Substitutions in a nanobody designed against a Streptomyces excisionase-family protein

The target was an excisionase-family DNA binding domain protein from Streptomyces.

Target sequence: MGSTQAAQNSRRPLATPDELAVYLGVSKATIYQWSSRGGGVPLIRVGRHLRARWTDVDAWLQQQVEQKTRA

Starting nanobody, numbered sequentially rather than by an antibody scheme: QVQLVESGGGMVQPGGSLRLSCAASGFTFSNYFMSWVRRAPGKGPEWVSDITGKGGTAYYADSVKGRFTISRDNAKNTLYLQMNSLKPEDTALYYCVKWDFSPAGAFVSWGQGTQVTVSS

Predicted structure:
């Protein structure tokens, strides 16, 4: 395992569906389902392209752990 | 059944280092996005870092970036967190977390936690 550059390169404002899929270990189909129905990582459109803000990915992960915390 | 057992916590001085381990069992470890989450006294849980199933990509909260390194050894079913340049603000119970993503969102499984205390 080498060092990751996720902080530098993935800290650019927007993730593509491919980047998010690789990162979370999900299919792009799951990401598109999140876009159409909600319930997953928040997604935005830039023109006709689907994107996620990395800050929203961070916030969403934080929200999941807060909602699902053991007592 | 899923089991996650954290270890490696302890007391250290500011500037010190610790390496946390999480022994995983009951699932195919290499298939799962995994995280470290911490809970400081009197605070809610804080996501710290995560890593892809294959271990090729990691992501960090701004508060730990450059100081902590997540890694995994899929042959040993073990997740790691190397913590350097520790600060009093890092004092917390540290949990290993397994993520299950679905079209409906996510489900998370937690370990018991290991205590890290950073004090001068």

Every structure and every effect on binding described here was predicted by computation, not measured.

The first mutant carried D50R in CDR2 of the nanobody, where Asp50 formed a hydrogen bond with the target's Tyr23. It was a better predicted binder than the starting design and became the template, the design on which further substitutions were made. Arg50 formed a salt bridge with target Asp58 and lay against Leu61, so the gain probably came from a long, positive side chain reaching an acidic partner. Elsewhere, nanobody Ala106 gained a contact with target Gln64, while framework Val37 lost touch with target Val65 and framework Trp47 lost its backbone hydrogen bond to target Gln62.

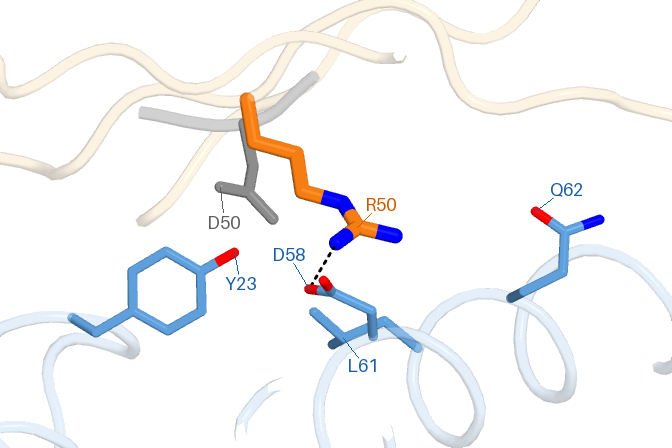
D50R is shown with the old side chain in gray, the new one in orange, and target Tyr23, Asp58, Leu61 and Gln62 in blue. These views use one predicted model apiece and draw its polar contacts as dashes; only those that persist from model to model count as bonds in the text.

G53A added a methyl group to a CDR2 glycine that had no stable contact with the target. The result was a far poorer predicted binder than the template. Ala53 found no lasting partner either, but the nanobody shifted on the target: its Phe33 left target Leu61 and its Trp110 left target Arg70, although its Val37 regained target Val65. Glycine may have allowed a loop shape that alanine could not easily adopt.

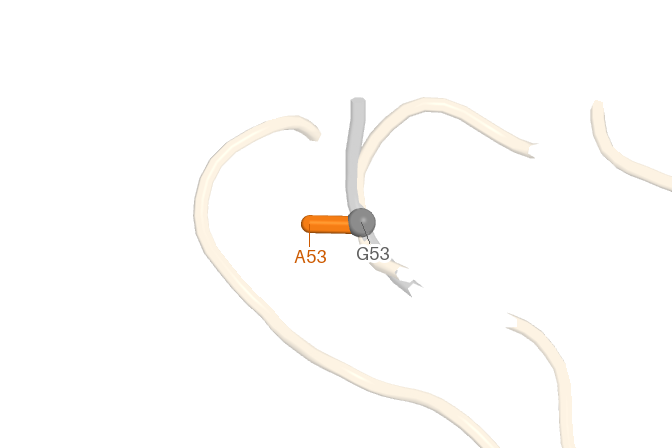
G53A is shown with the old binder laid onto the new pose and no target residue near enough to draw.

In CDR3, S102I replaced a serine that made a backbone hydrogen bond to target Trp34. This mutant was a much poorer predicted binder, and it could not be placed on the target with confidence. Although the original bond used the backbone, a bulky, branched side chain could have disturbed the loop geometry that presented it.

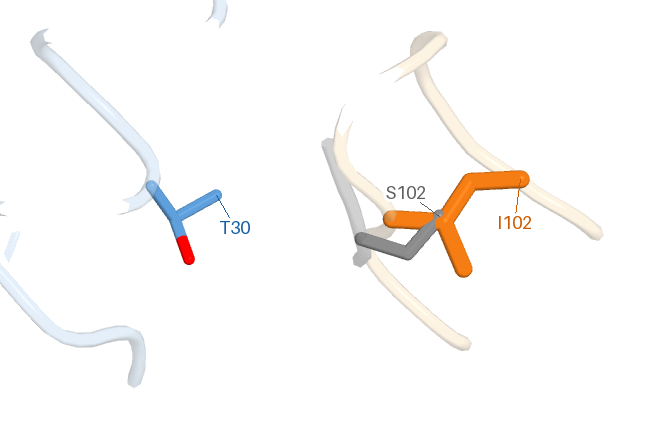
S102I is shown beside target Thr30.

Y59F removed the hydroxyl from Tyr59, a CDR2 residue that rested against the target's Arg11 and Tyr23. The substitution gave a far poorer predicted binder, with no reliable model of the complex. The ring alone seemed insufficient, perhaps because the site suited a polar tip, but no hydrogen bond from that hydroxyl had been seen to explain so large a loss.

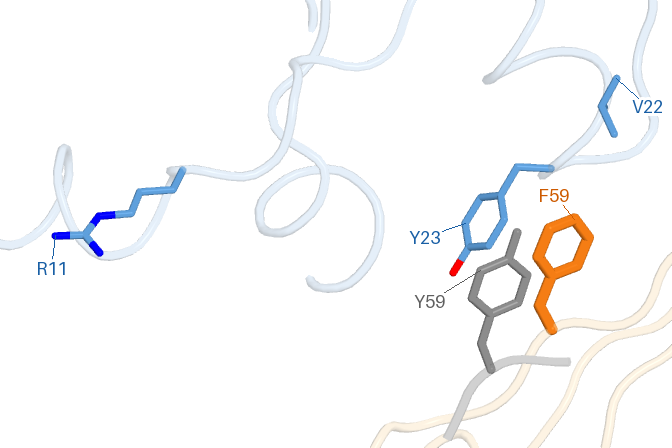
Y59F is shown with target Arg11, Val22 and Tyr23.

Ala106 in CDR3 sat against target Trp60 and Gln64, and A106Q gave it a longer, polar side chain. Compared with the template, this was a much poorer predicted binder. Its position on the target was too uncertain to assign new contacts. A plausible reading is that alanine let the loop lie close to the target helix, where glutamine had too little room.

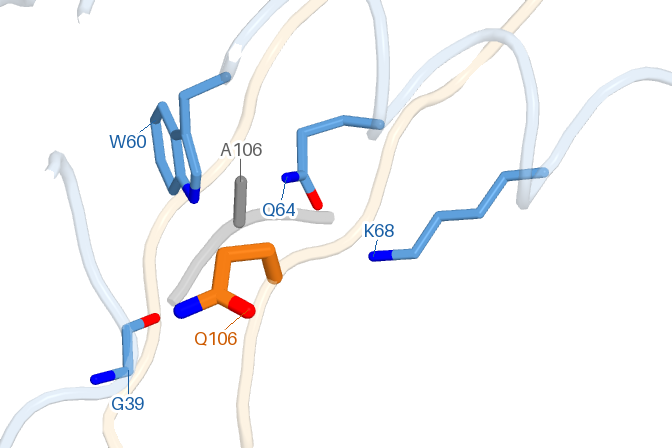
The A106Q mutant is laid onto the template's pose, with target Gly39, Trp60, Gln64 and Lys68.

W99H put a smaller, more polar ring in place of CDR3 Trp99, which covered Leu61, Gln64 and Val65 on a target helix. A far poorer predicted binder resulted, with no dependable binding arrangement. Histidine probably offered too little nonpolar surface to shield the leucine and valine as tryptophan had.

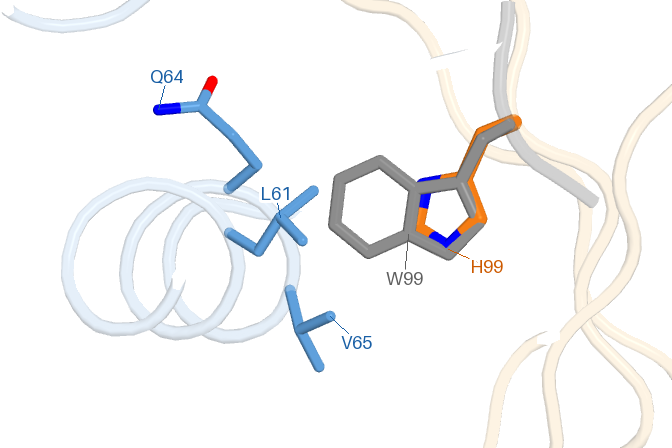
W99H is shown facing target Leu61, Gln64 and Val65.

The next substitution, V108Y, changed a CDR3 valine that touched target Lys68. The mutant was a much poorer predicted binder, and its contacts could not be established. An aromatic ring can lie favorably along a lysine side chain, but here tyrosine may have been too large for the space that valine occupied.

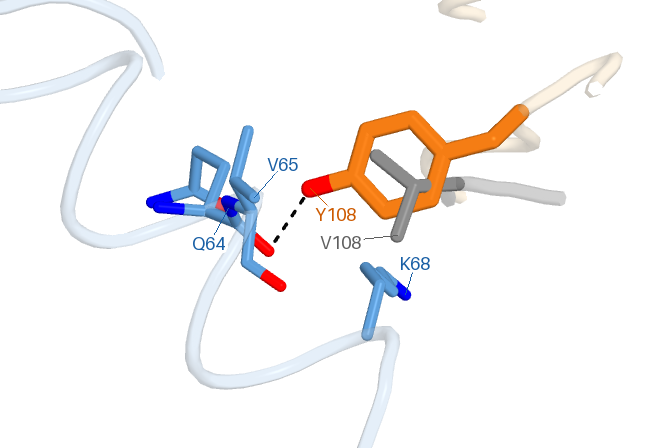
V108Y is shown with target Gln64, Val65 and Lys68.

W99I exchanged the nanobody's Trp99, with its contacts to target Leu61, Gln64 and Val65, for an aliphatic residue. This too was a far poorer predicted binder than the template, and no convincing complex emerged. Together with the histidine mutant, it suggested that neither a ring nor hydrophobicity was enough by itself, and that the broad face of tryptophan mattered.

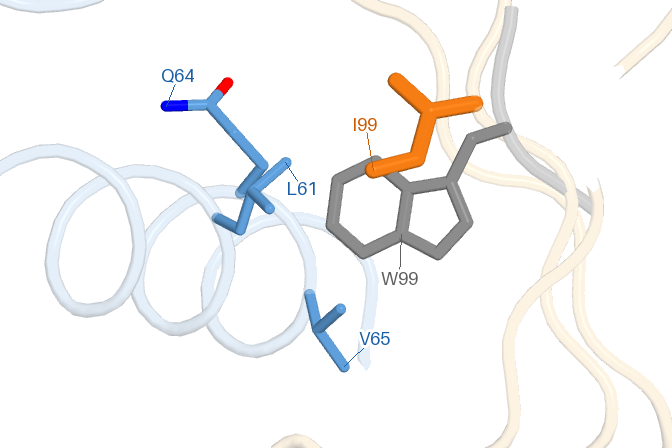
W99I is shown facing target Leu61, Gln64 and Val65.

G55N gave a polar side chain to Gly55, a CDR2 residue with no stable target contact. The mutant was a better predicted binder, so D50R/G55N became the template. Asn55 did not engage the target consistently either, and the only contact change was that nanobody Trp110 no longer touched target Arg70. The contacts did not explain the gain, though an effect on the shape of CDR2 was possible.

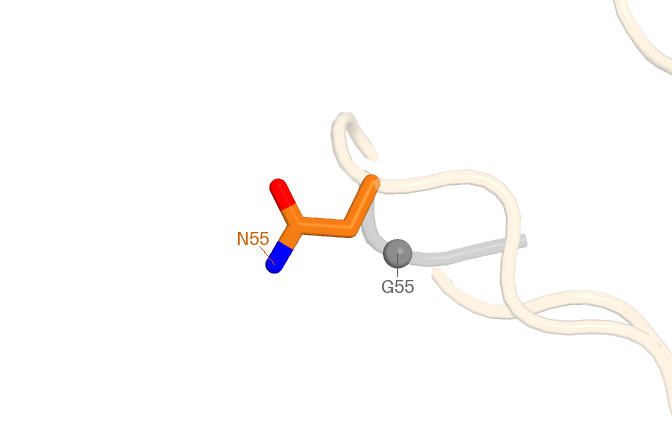
G55N is shown with no target residue close enough to draw.

Nearby in CDR2, Thr52 leaned on target Tyr23, and T52D made it acidic. Against the new template, this was a much poorer predicted binder. Asp52 kept no persistent contact with the target. A carboxylate is costly to remove from water and was probably ill suited to lying against the tyrosine ring.

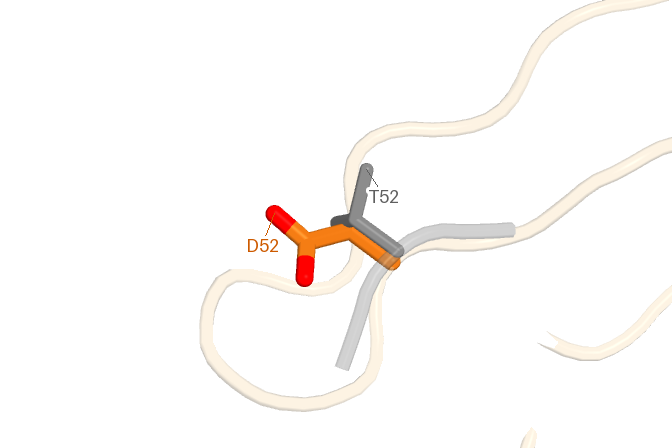
T52D is shown with the old binder laid onto the new pose and no target residue within drawing range.

F33R placed a positive charge in CDR1, where Phe33 nestled among the target's Tyr23, Leu24 and Leu61. It produced a far poorer predicted binder whose placement on the target was uncertain. The likely cost was twofold: the loss of a ring that fitted this largely nonpolar patch, and the burial of a charge in its place.

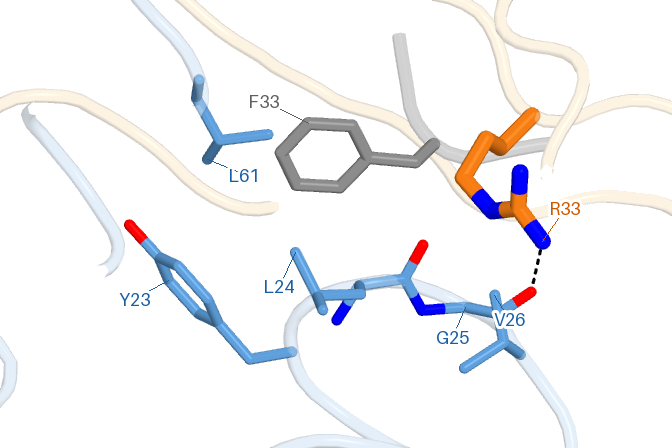
F33R is shown with target Tyr23, Leu24, Gly25, Val26 and Leu61.

G105T introduced a branched side chain at a CDR3 glycine that only grazed target Trp34, Gly39, Gly40 and Trp60. The mutant proved a much poorer predicted binder, and no trustworthy structure of its complex was obtained. Light contact need not mean spare room: threonine may have crowded the target or strained a turn that relied on glycine.

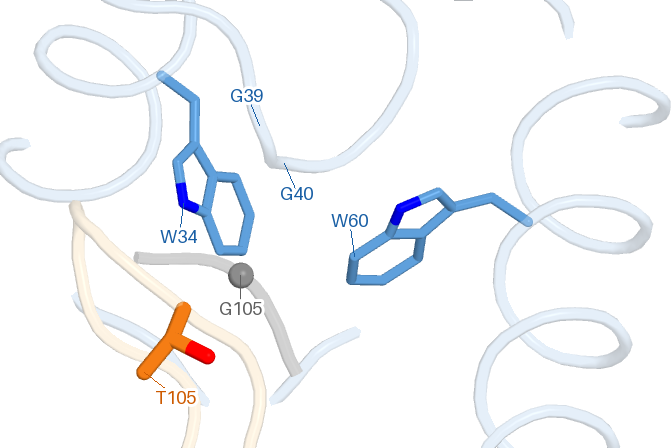
G105T is shown with target Trp34, Gly39, Gly40 and Trp60.

Phe101 in CDR3 reached into a hydrophobic cluster formed by target Leu24, Val26, Trp34, Trp60 and Leu61, and F101I swapped its ring for a branched chain. That made the nanobody a far poorer predicted binder. Of those target residues, Ile101 kept only Val26 and Trp34. Nanobody Phe33 also lost target Leu61 and nanobody Thr52 lost target Tyr23, while CDR3 Pro103 picked up target Thr30. Isoleucine seemed too short to fill the site, with effects that spread to the neighboring loops.

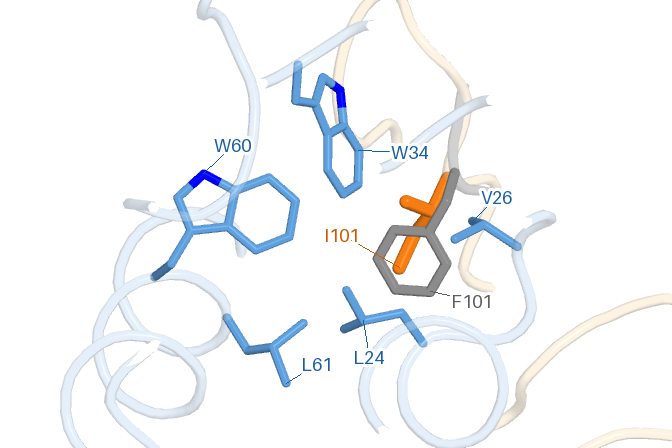
F101I is shown among target Leu24, Val26, Trp34, Trp60 and Leu61.

With G105S, a small polar residue replaced the CDR3 glycine that brushed target Trp34, Gly39, Gly40 and Trp60. Once more the outcome was a much poorer predicted binder that could not be positioned reliably. Since serine is unbranched, the shape of threonine was unlikely to be the whole problem at this position. Even a small side chain appeared hard to accommodate.

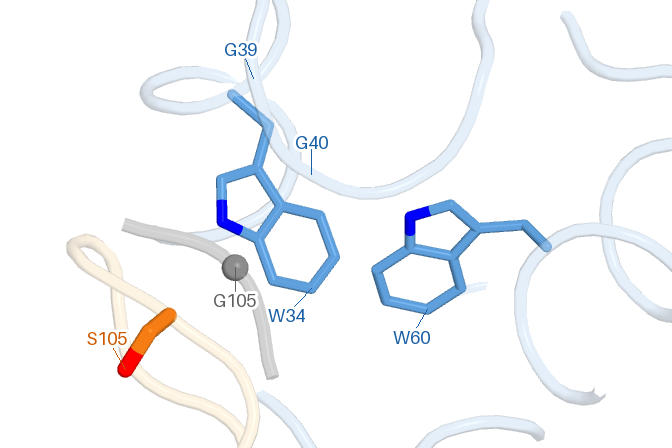
G105S is shown with target Trp34, Gly39, Gly40 and Trp60.

P103A removed the ring of a CDR3 proline that lay against target Gln33. The mutant was about as good a predicted binder as the template, and the substitution was not carried forward. Ala103 still touched target Gln33, which suggested that a small side chain sufficed and that the rigidity of proline was not essential here.

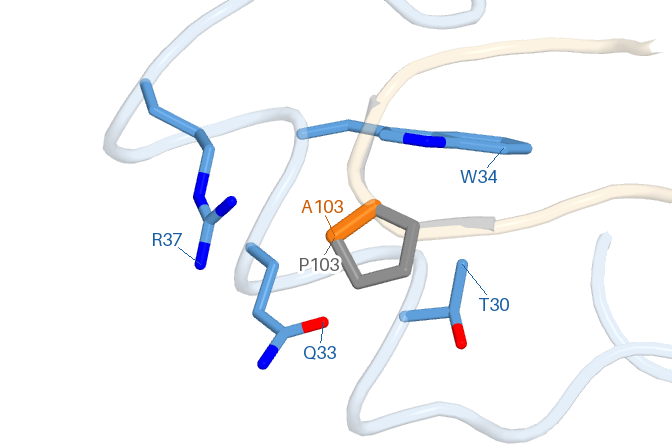
P103A is shown with target Thr30, Gln33, Trp34 and Arg37.

F101M brought a flexible, nonpolar side chain to the CDR3 position where phenylalanine met target Leu24, Val26, Trp34, Trp60 and Leu61. It was a far poorer predicted binder. Met101 retained target Leu24, Val26 and Trp60 but missed Trp34 and Leu61. As with isoleucine, the nanobody's Phe33 and Thr52 lost target Leu61 and Tyr23, respectively, and its Pro103 gained target Thr30. Each replacement covered only part of the cluster, so spanning it probably took a broad, flat ring.

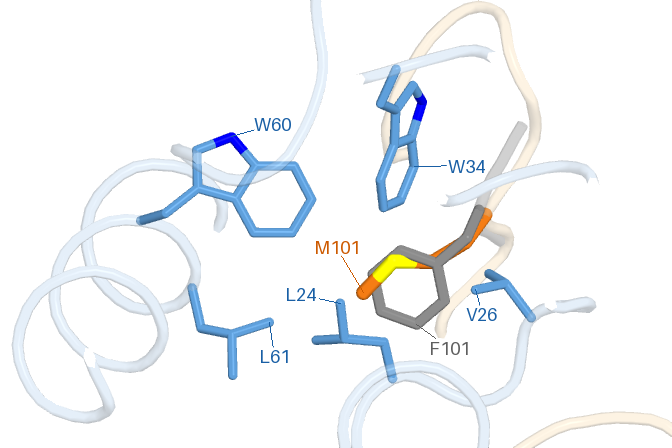
F101M is shown among target Leu24, Val26, Trp34, Trp60 and Leu61.

T52N put an amide in place of the CDR2 threonine that contacted target Tyr23. As a predicted binder it was roughly level with the template, which kept its threonine. Asn52 formed a hydrogen bond to the backbone of target Val22, perhaps making up for the lost tyrosine contact. Asparagine and aspartate are similar in shape, so the earlier loss with T52D probably reflected the negative charge or the lack of a hydrogen bond donor.

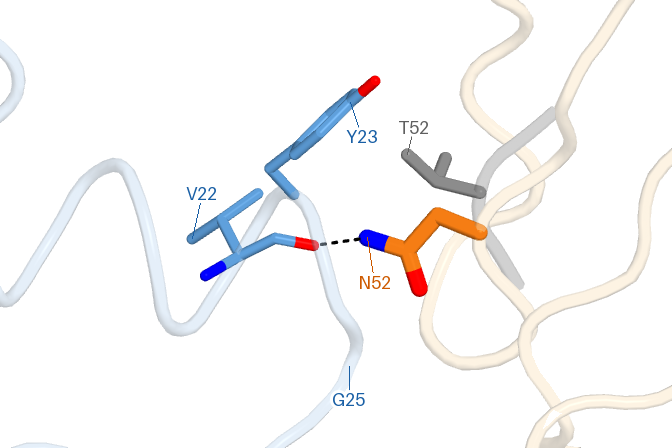
T52N is shown with target Val22, Tyr23 and Gly25.

R50L made CDR2 position 50 nonpolar. In the current template, Arg50 formed a hydrogen bond with target Tyr23, paired with Asp58 and lay along Leu61. The leucine mutant was a much poorer predicted binder. Leu50 made only glancing contact with target Tyr23 and Leu61, and both polar interactions were gone. Arginine had now outperformed both aspartate and leucine, consistent with a need for reach and positive charge.

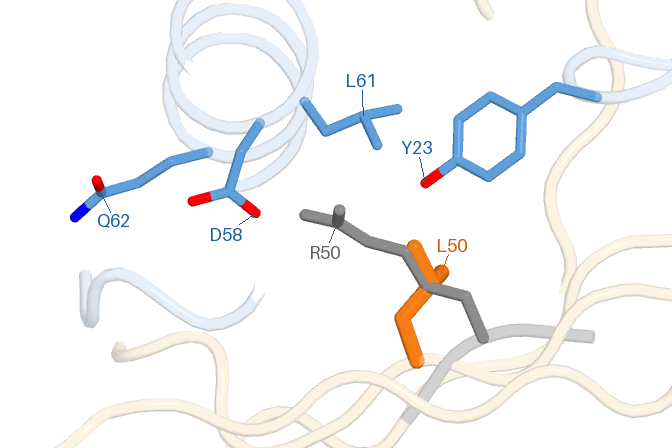
R50L is shown with target Tyr23, Asp58, Leu61 and Gln62.

F107E introduced a negative charge in CDR3, where Phe107 had no lasting contact with the target. This mutant was a better predicted binder and became the template. Glu107 formed a salt bridge with target Lys68. The nanobody's Trp47 also regained its backbone hydrogen bond to target Gln62, its Tyr59 touched target Ala7, and its Trp110 made a hydrogen bond to the backbone of target Lys68. The gain probably came from turning a side chain that did little at the interface into a charge partner, perhaps helped by these other contacts.

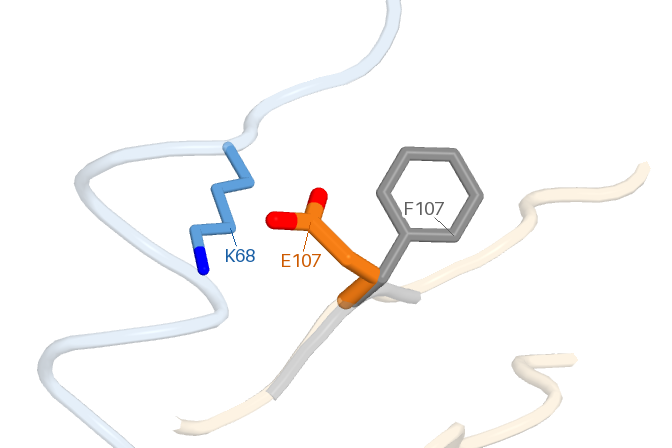
F107E is shown beside target Lys68.

The best design overall was D50R/G55N/F107E, a far better predicted binder than the starting nanobody.

Final sequence: QVQLVESGGGMVQPGGSLRLSCAASGFTFSNYFMSWVRRAPGKGPEWVSRITGKNGTAYYADSVKGRFTISRDNAKNTLYLQMNSLKPEDTALYYCVKWDFSPAGAEVSWGQGTQVTVSS

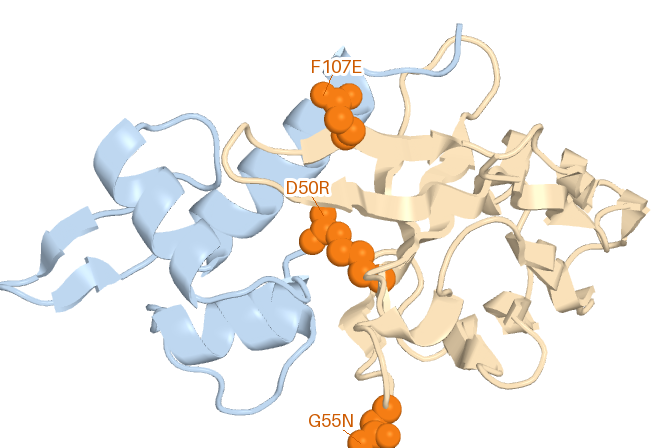
The whole final complex is shown with the target in pale blue, the nanobody in pale orange, and the D50R/G55N/F107E side chains as orange spheres.

Taken together, the predictions favored a binder that covered the target's hydrophobic surface with aromatic side chains. Nanobody Phe33 lay on target Tyr23, Leu24 and Leu61; nanobody Trp99 on target Leu61, Gln64 and Val65; and nanobody Phe101 in the cluster around target Trp34 and Trp60. Around this core they favored complementary charges, with a long basic residue at binder position 50 facing target Asp58 and an acidic one at 107 facing target Lys68. The framework's Val37, Pro45, Trp47, Trp110 and Gly111 extended the modelled interface along the target from Gln62 to Arg70, although none of them was varied.

In the nanobody's loops, the predictions favored keeping Gly53, Ser102, Gly105, Ala106 and Val108 compact, retaining the hydroxyl of Tyr59, and using asparagine at 55, for reasons the contacts left open. Position 52 accepted threonine or asparagine, and position 103 proline or alanine. The changes they disfavored were shrinking the core aromatics, placing arginine at 33 or aspartate at 52, giving up the arginine at 50, and adding bulk where CDR3 ran close to the target.